# Mutating a nanobody against a HlyD family secretion protein

The target is a HlyD family secretion protein from Rhodobacterales.

Target sequence: MLFDPEPGETVQKLMSVTLAEFETGVARLTGAAAVSTGAVYDLSPAAAGKPVTAHFVPQPDAVLGGLVRLPRVQVTLDLRALDKDARAGFVLQFDRVFQRGGG

Starting nanobody, numbered sequentially along the chain: QVQLVESGGGLVQAGGSLRLSCAASGYTSNIHILGWFRQAPGKEREGVAAMYTGDGATLYADSVKGRFTISRDKGKNTVYLQMDSLKPEDTATYYCAAIEGFMAEEAKVHWGQGTQVTVSS

All structures and binding effects described here are computational predictions, not laboratory measurements.

## Glutamate 105 to proline

The starting nanobody is our first reference. Its Glu105, in the CDR3 loop, rests against target Gln99 and hydrogen-bonds to it. The proline variant behaves in the model as a binder equivalent to the reference. Pro105 only grazes target Leu14, and binder Ile99 loses target Leu70, so these contacts seem dispensable here.

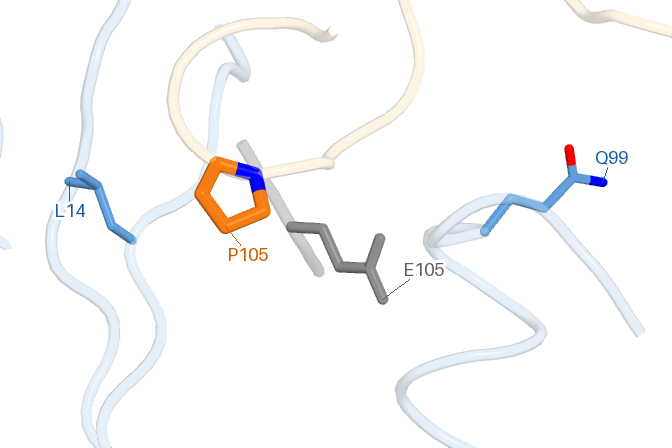
Glutamate 105 to proline near target Leu14 and Gln99, with the old side chain gray, the new one orange and target residues blue. These views use one predicted model apiece and draw its polar contacts as dashes; some don't hold up in repeat predictions, and the text doesn't count them.

## Phenylalanine 102 to leucine and alanine 104 to proline

In CDR3, Phe102 lies against target Gln99, while Ala104 brushes target Lys13, Met15, Asp95, Phe98 and Gln99. The pair seems inconsequential for predicted binding. Leu102 meets target Val17, Pro104 skims target Leu14, and binder Met103 leaves target Phe98. The loop apparently trades one loose arrangement for another.

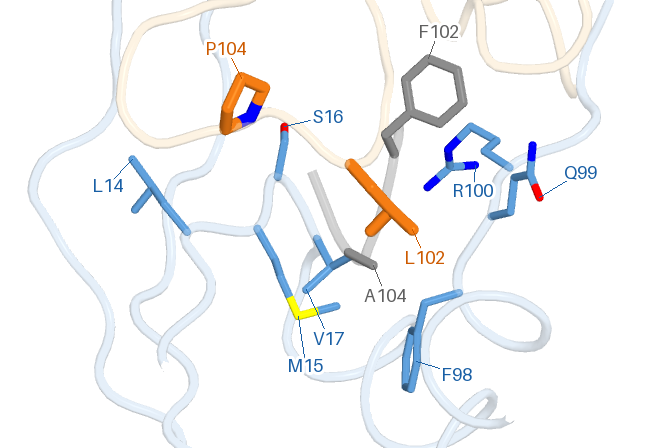
Phenylalanine 102 to leucine and alanine 104 to proline, with target Leu14, Val17, Phe98 and Gln99.

## Isoleucine 99 to glutamine

Ile99 of CDR3 sits against Leu64 and Leu70, both on target strands. Glutamine is predicted to weaken binding. The candidate cannot be placed reliably on the target, so I can only infer that a polar amide is poorly satisfied between leucines.

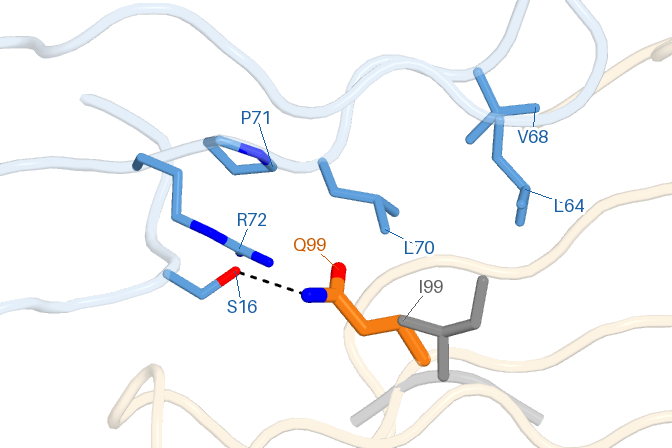
Isoleucine 99 to glutamine, with target Leu64, Val68 and Leu70.

## Isoleucine 33 to valine and glycine 101 to phenylalanine

Ile33 in CDR1 contacts target Val68, and Gly101 in CDR3 just reaches target Ser16. This candidate is expected to bind about as strongly as the reference. Val33 keeps Val68, and Phe101 finds target Leu70. Binder Ile99 gains Val68, while Phe102 adds target Arg100 and a backbone hydrogen bond to Ser16. The contacts do not explain why nothing is gained.

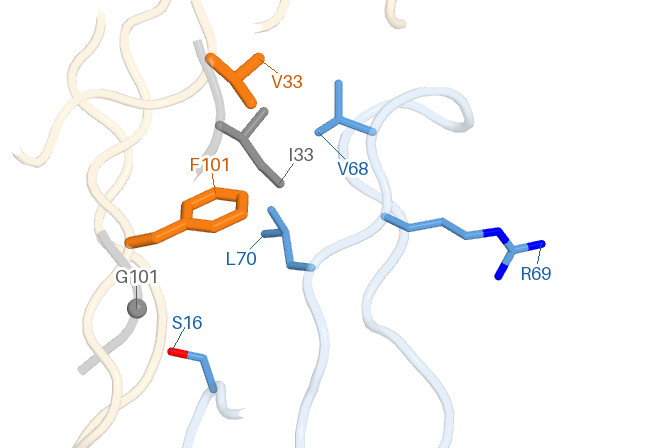
Isoleucine 33 to valine and glycine 101 to phenylalanine, with target Ser16, Val68 and Leu70.

## Alanine 50 to leucine

Ala50 in CDR2 lightly touches target Leu67 and Val68. Leucine renders the binder far less potent in the prediction, and no dependable pose emerges. The neighbors are hydrophobic, so the likely trouble is size: a gap that accepts a methyl group may have no room for leucine.

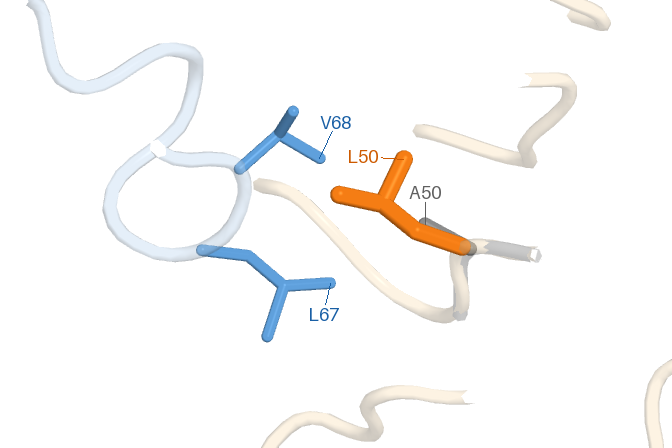
Alanine 50 to leucine, laid onto the earlier design's pose beside target Leu67 and Val68.

## Isoleucine 99 to tyrosine and phenylalanine 102 to isoleucine

Binder Ile99 contacts target Leu64 and Leu70, and Phe102 contacts target Gln99. The double variant behaves as a compromised binder in the model, with an uncertain placement. Tyrosine may be too bulky for the leucine patch, but either mutation could be responsible.

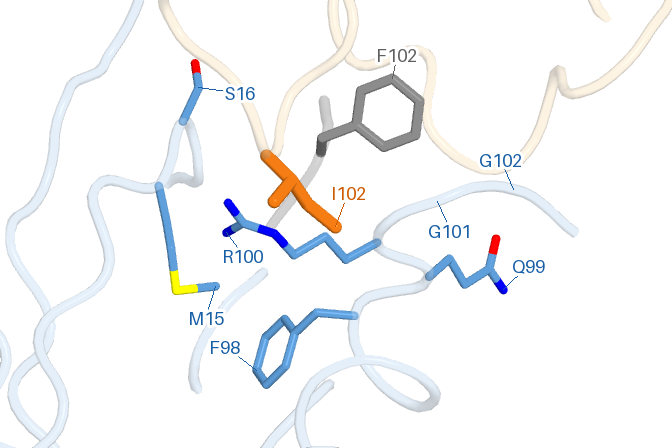
Phenylalanine 102 to isoleucine, with target Phe98, Gln99 and Arg100.

## Glycine 101 to arginine

Binder Gly101 has no side chain and only skims target Ser16. Arginine here seems favorable to predicted binding, and this candidate becomes the reference.

Arg101 lies along Ser16, hydrogen-bonds to its backbone and forms a salt bridge with Glu21 on a target helix. Binder Phe102, Ala104 and Glu105 also settle against target Arg100. A long, positive side chain probably anchors the loop through polar partners that phenylalanine could not satisfy.

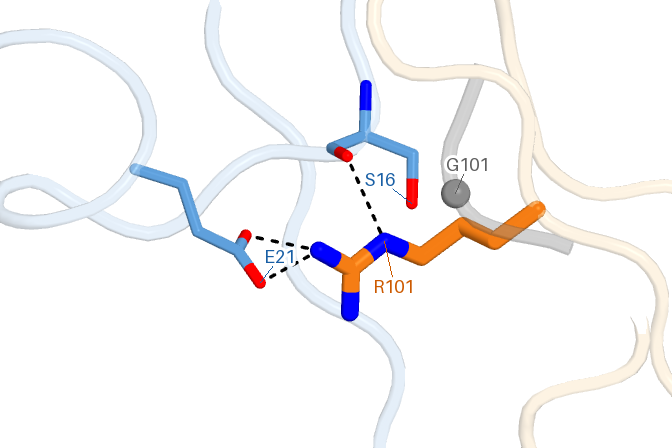
Glycine 101 to arginine, with target Ser16 and Glu21.

## Histidine 32 to aspartate and glutamate 106 to proline

His32 in CDR1 has no steady partner. Glu106 in CDR3 now rests on target Leu14, pairs with it backbone to backbone, and forms a salt bridge with target Arg72. Together the mutations are predicted to leave binding essentially unchanged.

Pro106 still touches Leu14 but loses the hydrogen bond and salt bridge, and binder Phe102 and Met103 also shed contacts. Meanwhile Asp32 forms a salt bridge with target Arg100, and binder Asn30 hydrogen-bonds to the backbone of target Arg100 and Gly101. Gains and losses may cancel.

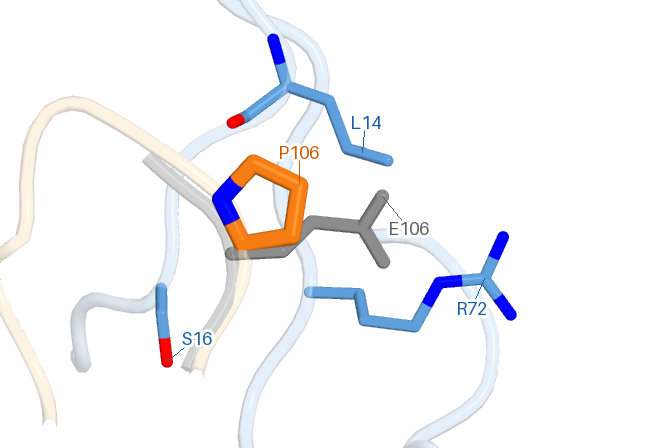
Glutamate 106 to proline, with target Leu14, Ser16 and Arg72.

## Isoleucine 99 to proline

In this reference, binder Ile99 touches target Leu64, Val68 and Leu70. The proline candidate is expected to bind more weakly. Pro99 keeps both leucines but misses Val68, and binder residues 102 to 104 lose contacts with target Phe98 and Gln99. The short, rigid ring probably fills the patch less well and redirects the loop.

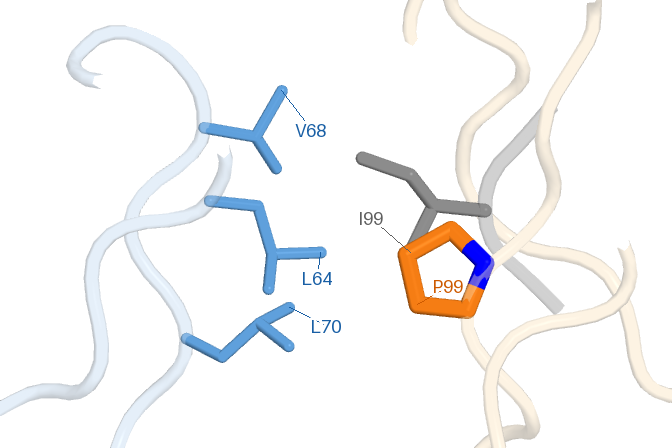
Isoleucine 99 to proline, with target Leu64, Val68 and Leu70.

## Isoleucine 99 to phenylalanine and glutamate 106 to methionine

Binder Ile99 covers the same hydrophobic patch, while Glu106 holds target Leu14 and Arg72. These mutations render the binder less potent in the model. Phe99 retains the patch, but Met106 has no steady partner, and binder Ile33, Arg101 and Phe102 lose contacts. Either the ring's bulk or the missing charge could account for this.

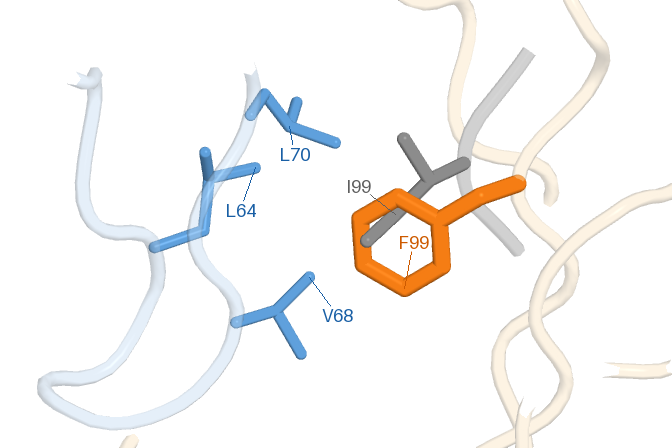
Isoleucine 99 to phenylalanine, with target Leu64, Val68 and Leu70.

## Glutamate 106 to glutamine

This mutation keeps the shape of binder Glu106 but removes the charge that pairs with target Arg72. The variant is modelled as a compromised binder. Gln106 touches target Leu14 without the backbone hydrogen bond or salt bridge, and binder Phe102 and Ala104 leave target Arg100. The carboxylate likely helps position the loop. Proline may have escaped this cost through its rigidity or the accompanying Asp32.

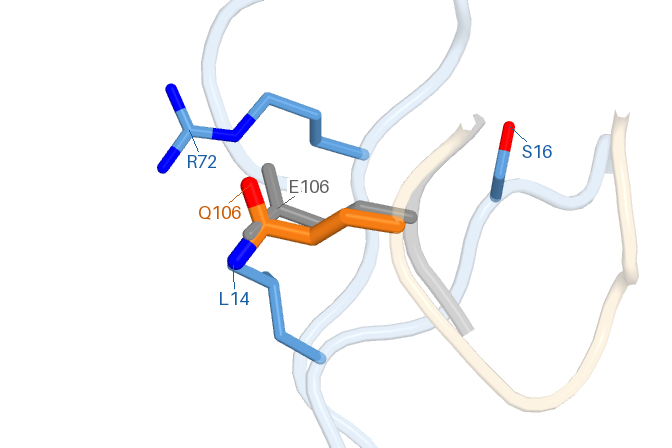
Glutamate 106 to glutamine, with target Leu14, Ser16 and Arg72.

## Alanine 104 to valine

Binder Ala104 contacts target Phe98 and Arg100, with a backbone hydrogen bond to Phe98. Valine appears inconsequential for predicted binding. It lies against Asp95 and Phe98 of the target helix, but the hydrogen bond goes and binder Phe102 loses target Gln99, Arg100 and Gly101. The new packing may merely offset these losses.

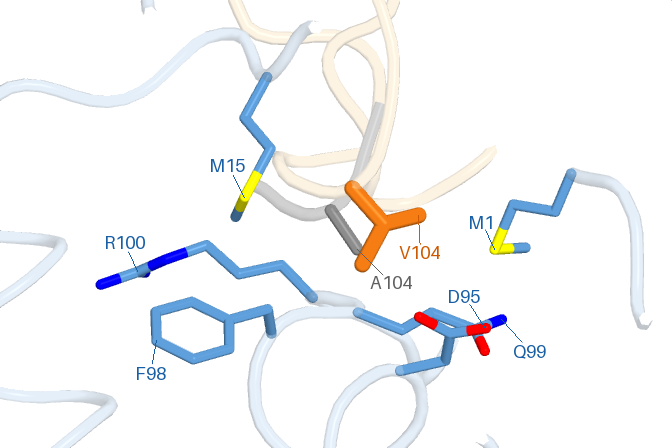
Alanine 104 to valine, with target Asp95, Phe98 and Arg100.

## Histidine 32 to aspartate and methionine 103 to glycine

Binder His32 makes no lasting contact. Met103 in CDR3 lies against target Val17, Glu21 and Phe98, with backbone hydrogen bonds to Ser16 and Phe98. The pair is predicted to strengthen binding, and both mutations enter the reference.

The contacts do not explain this. Asp32 has no steady partner, Gly103 only brushes target Met15, Ser16, Val17 and Phe98, and binder Phe102 and Ala104 lose interactions. Glycine may relieve strain in the loop, or aspartate may favor the nearby positive charge of target Arg100; this candidate cannot separate the two.

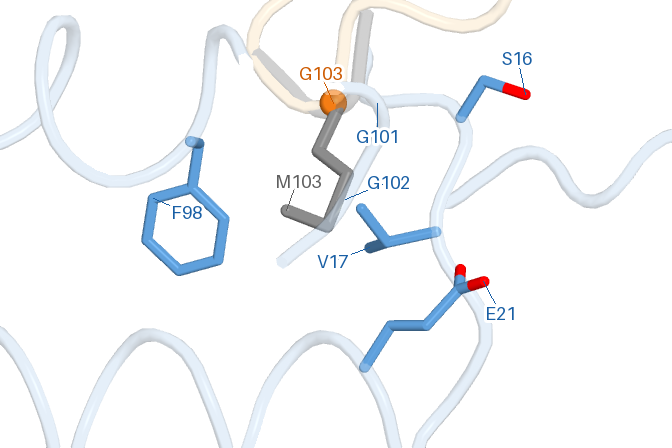
Methionine 103 to glycine, with target Ser16, Val17, Glu21 and Phe98.

## Glycine 103 to tyrosine

Binder Gly103 sits lightly against target Met15, Ser16, Val17 and Phe98. The tyrosine candidate is expected to bind more weakly than the reference. Yet Tyr103 contacts target Val17, Glu21, Phe98 and Arg100, and hydrogen-bonds to Glu21 and the Ser16 backbone. Binder Arg101 now lies close to target Arg100, so charge repulsion or crowding may outweigh those gains.

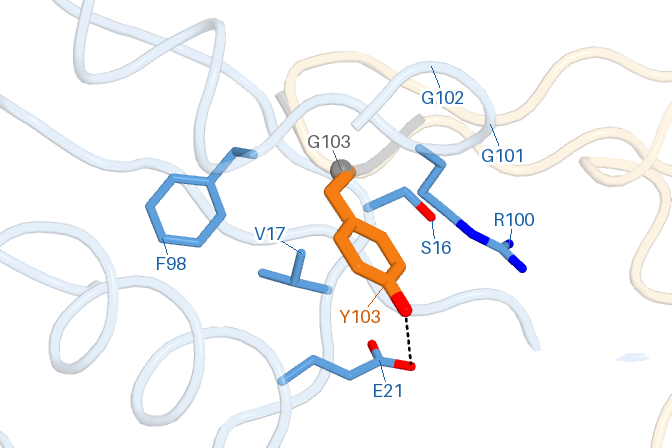
Glycine 103 to tyrosine, with target Ser16, Val17, Glu21, Phe98 and Arg100.

## Glycine 103 to alanine

This adds just a methyl group where binder Gly103 skims the target around Ser16 and Phe98. Alanine renders the binder less potent in the prediction. Ala103 touches Phe98 and hydrogen-bonds to its backbone, and binder Ala104 gains Phe98 too. Since small and large side chains both fare worse despite added contacts, I suspect the loop benefits from glycine's backbone freedom.

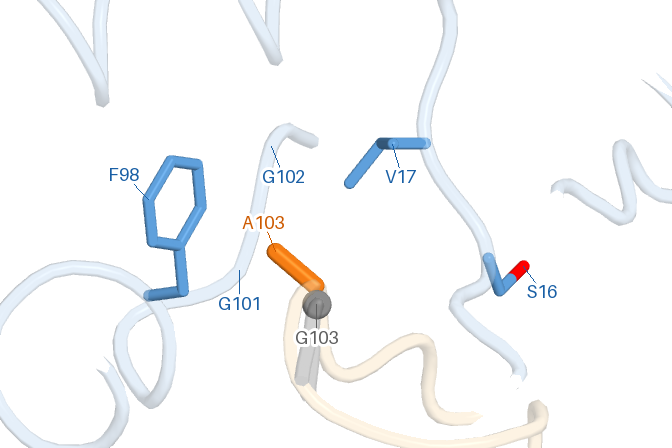
Glycine 103 to alanine, with target Ser16, Val17 and Phe98.

## Alanine 104 to serine

Binder Ala104 now rests against target Asp95. The serine variant behaves in the model much like the reference. Ser104 hydrogen-bonds to Asp95 and also touches target Phe94, but the bond may only repay the cost of taking a hydroxyl out of water. As with proline and valine, the position seems tolerant.

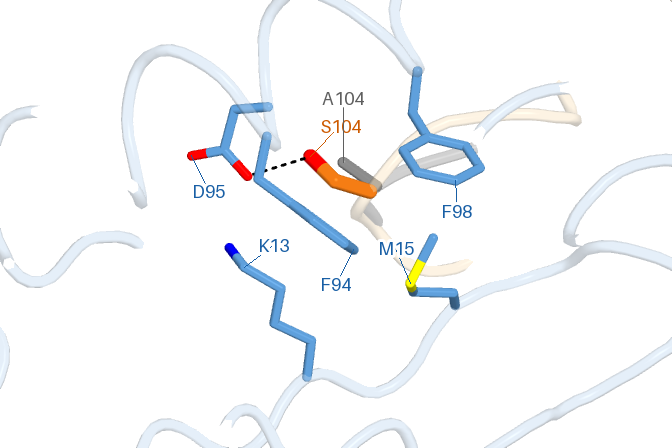
Alanine 104 to serine, with target Phe94, Asp95 and Phe98.

## Lysine 108 to serine

Lys108, late in CDR3, has no steady contact with the target. Serine here appears strongly favorable to predicted binding, and the candidate becomes the reference.

Ser108 hydrogen-bonds to target Arg100, and binder Glu100 also moves against that arginine. Binder Arg101 now bonds to target Ser16 through its own backbone and picks up target Leu70, which Ile99 releases. Lysine's positive charge probably repelled Arg100, whereas a small hydroxyl lets it approach and offers it a partner.

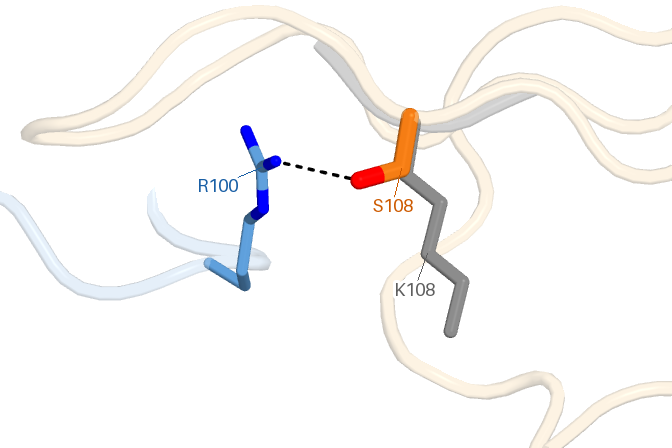
Lysine 108 to serine, with target Arg100.

## Phenylalanine 102 to leucine

Binder Phe102 is now surrounded by target Val17, Glu21, Phe98, Gln99, Gly102 and Gly103, and its backbone hydrogen-bonds to target Arg100. Leucine is predicted to weaken binding greatly.

Leu102 keeps only Gln99. Binder Arg101 loses target Leu70 and Arg100, and Ile99 returns to Val68 and Leu70, resembling the earlier arrangement. Leucine was tolerated alongside Pro104 when Phe102 touched little, but the broad, flat ring now seems necessary to fill its site.

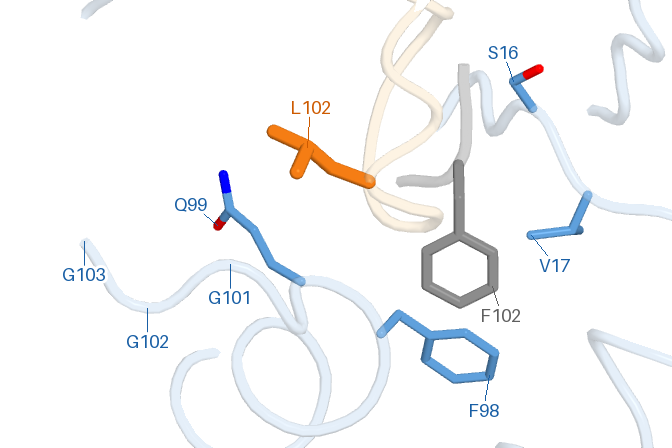
Phenylalanine 102 to leucine, with target Val17, Phe98, Gln99, Gly102 and Gly103.

## The resulting design and what the target wants

The best design carries histidine 32 to aspartate, glycine 101 to arginine, methionine 103 to glycine and lysine 108 to serine. It is predicted to bind far better than the starting nanobody, with a confidently modelled interface.

Final sequence: QVQLVESGGGLVQAGGSLRLSCAASGYTSNIDILGWFRQAPGKEREGVAAMYTGDGATLYADSVKGRFTISRDKGKNTVYLQMDSLKPEDTATYYCAAIERFGAEEASVHWGQGTQVTVSS

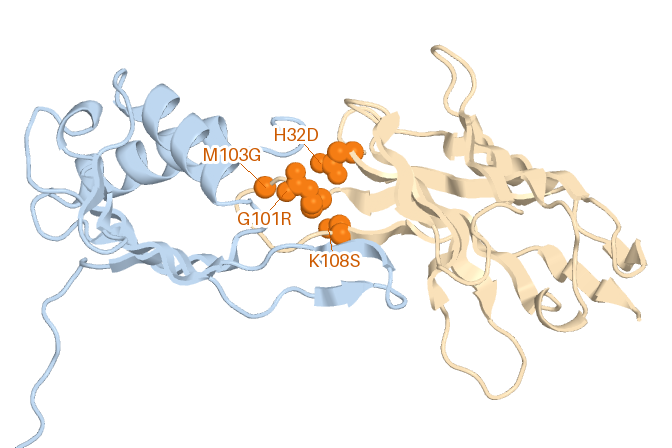
The final complex, with the target pale blue, the binder pale orange and the side chains that differ from the start as orange spheres.

The predictions favor a hydrophobic surface over the target strands from Leu64 to Leu70. Binder framework residues Phe37, Val109 and Trp111 join Ile99 around Leu64, Leu59 meets Leu67, Ile33 meets Val68, and the Gly47 backbone pairs with target Gly65. They favor keeping alanine at binder position 50 and isoleucine at 99, where no candidate with a polar, aromatic or proline replacement matches its reference.

In CDR3, they favor charge complementarity: binder Arg101 for target Glu21, Glu106 for target Arg72, and Glu105 and a small, neutral Ser108 around target Arg100. They also favor an aromatic ring at binder position 102, beside target Val17 and Phe98, followed by glycine at 103, in a loop whose backbone hydrogen-bonds to target Leu14, Ser16 and Phe98. Position 104 is permissive, and the contribution of Asp32 remains unresolved.

The predictions argue against positive charge near target Arg100, neutralizing binder Glu106, shrinking the enclosed Phe102, and adding a side chain at binder position 103 simply because it would touch more of the target.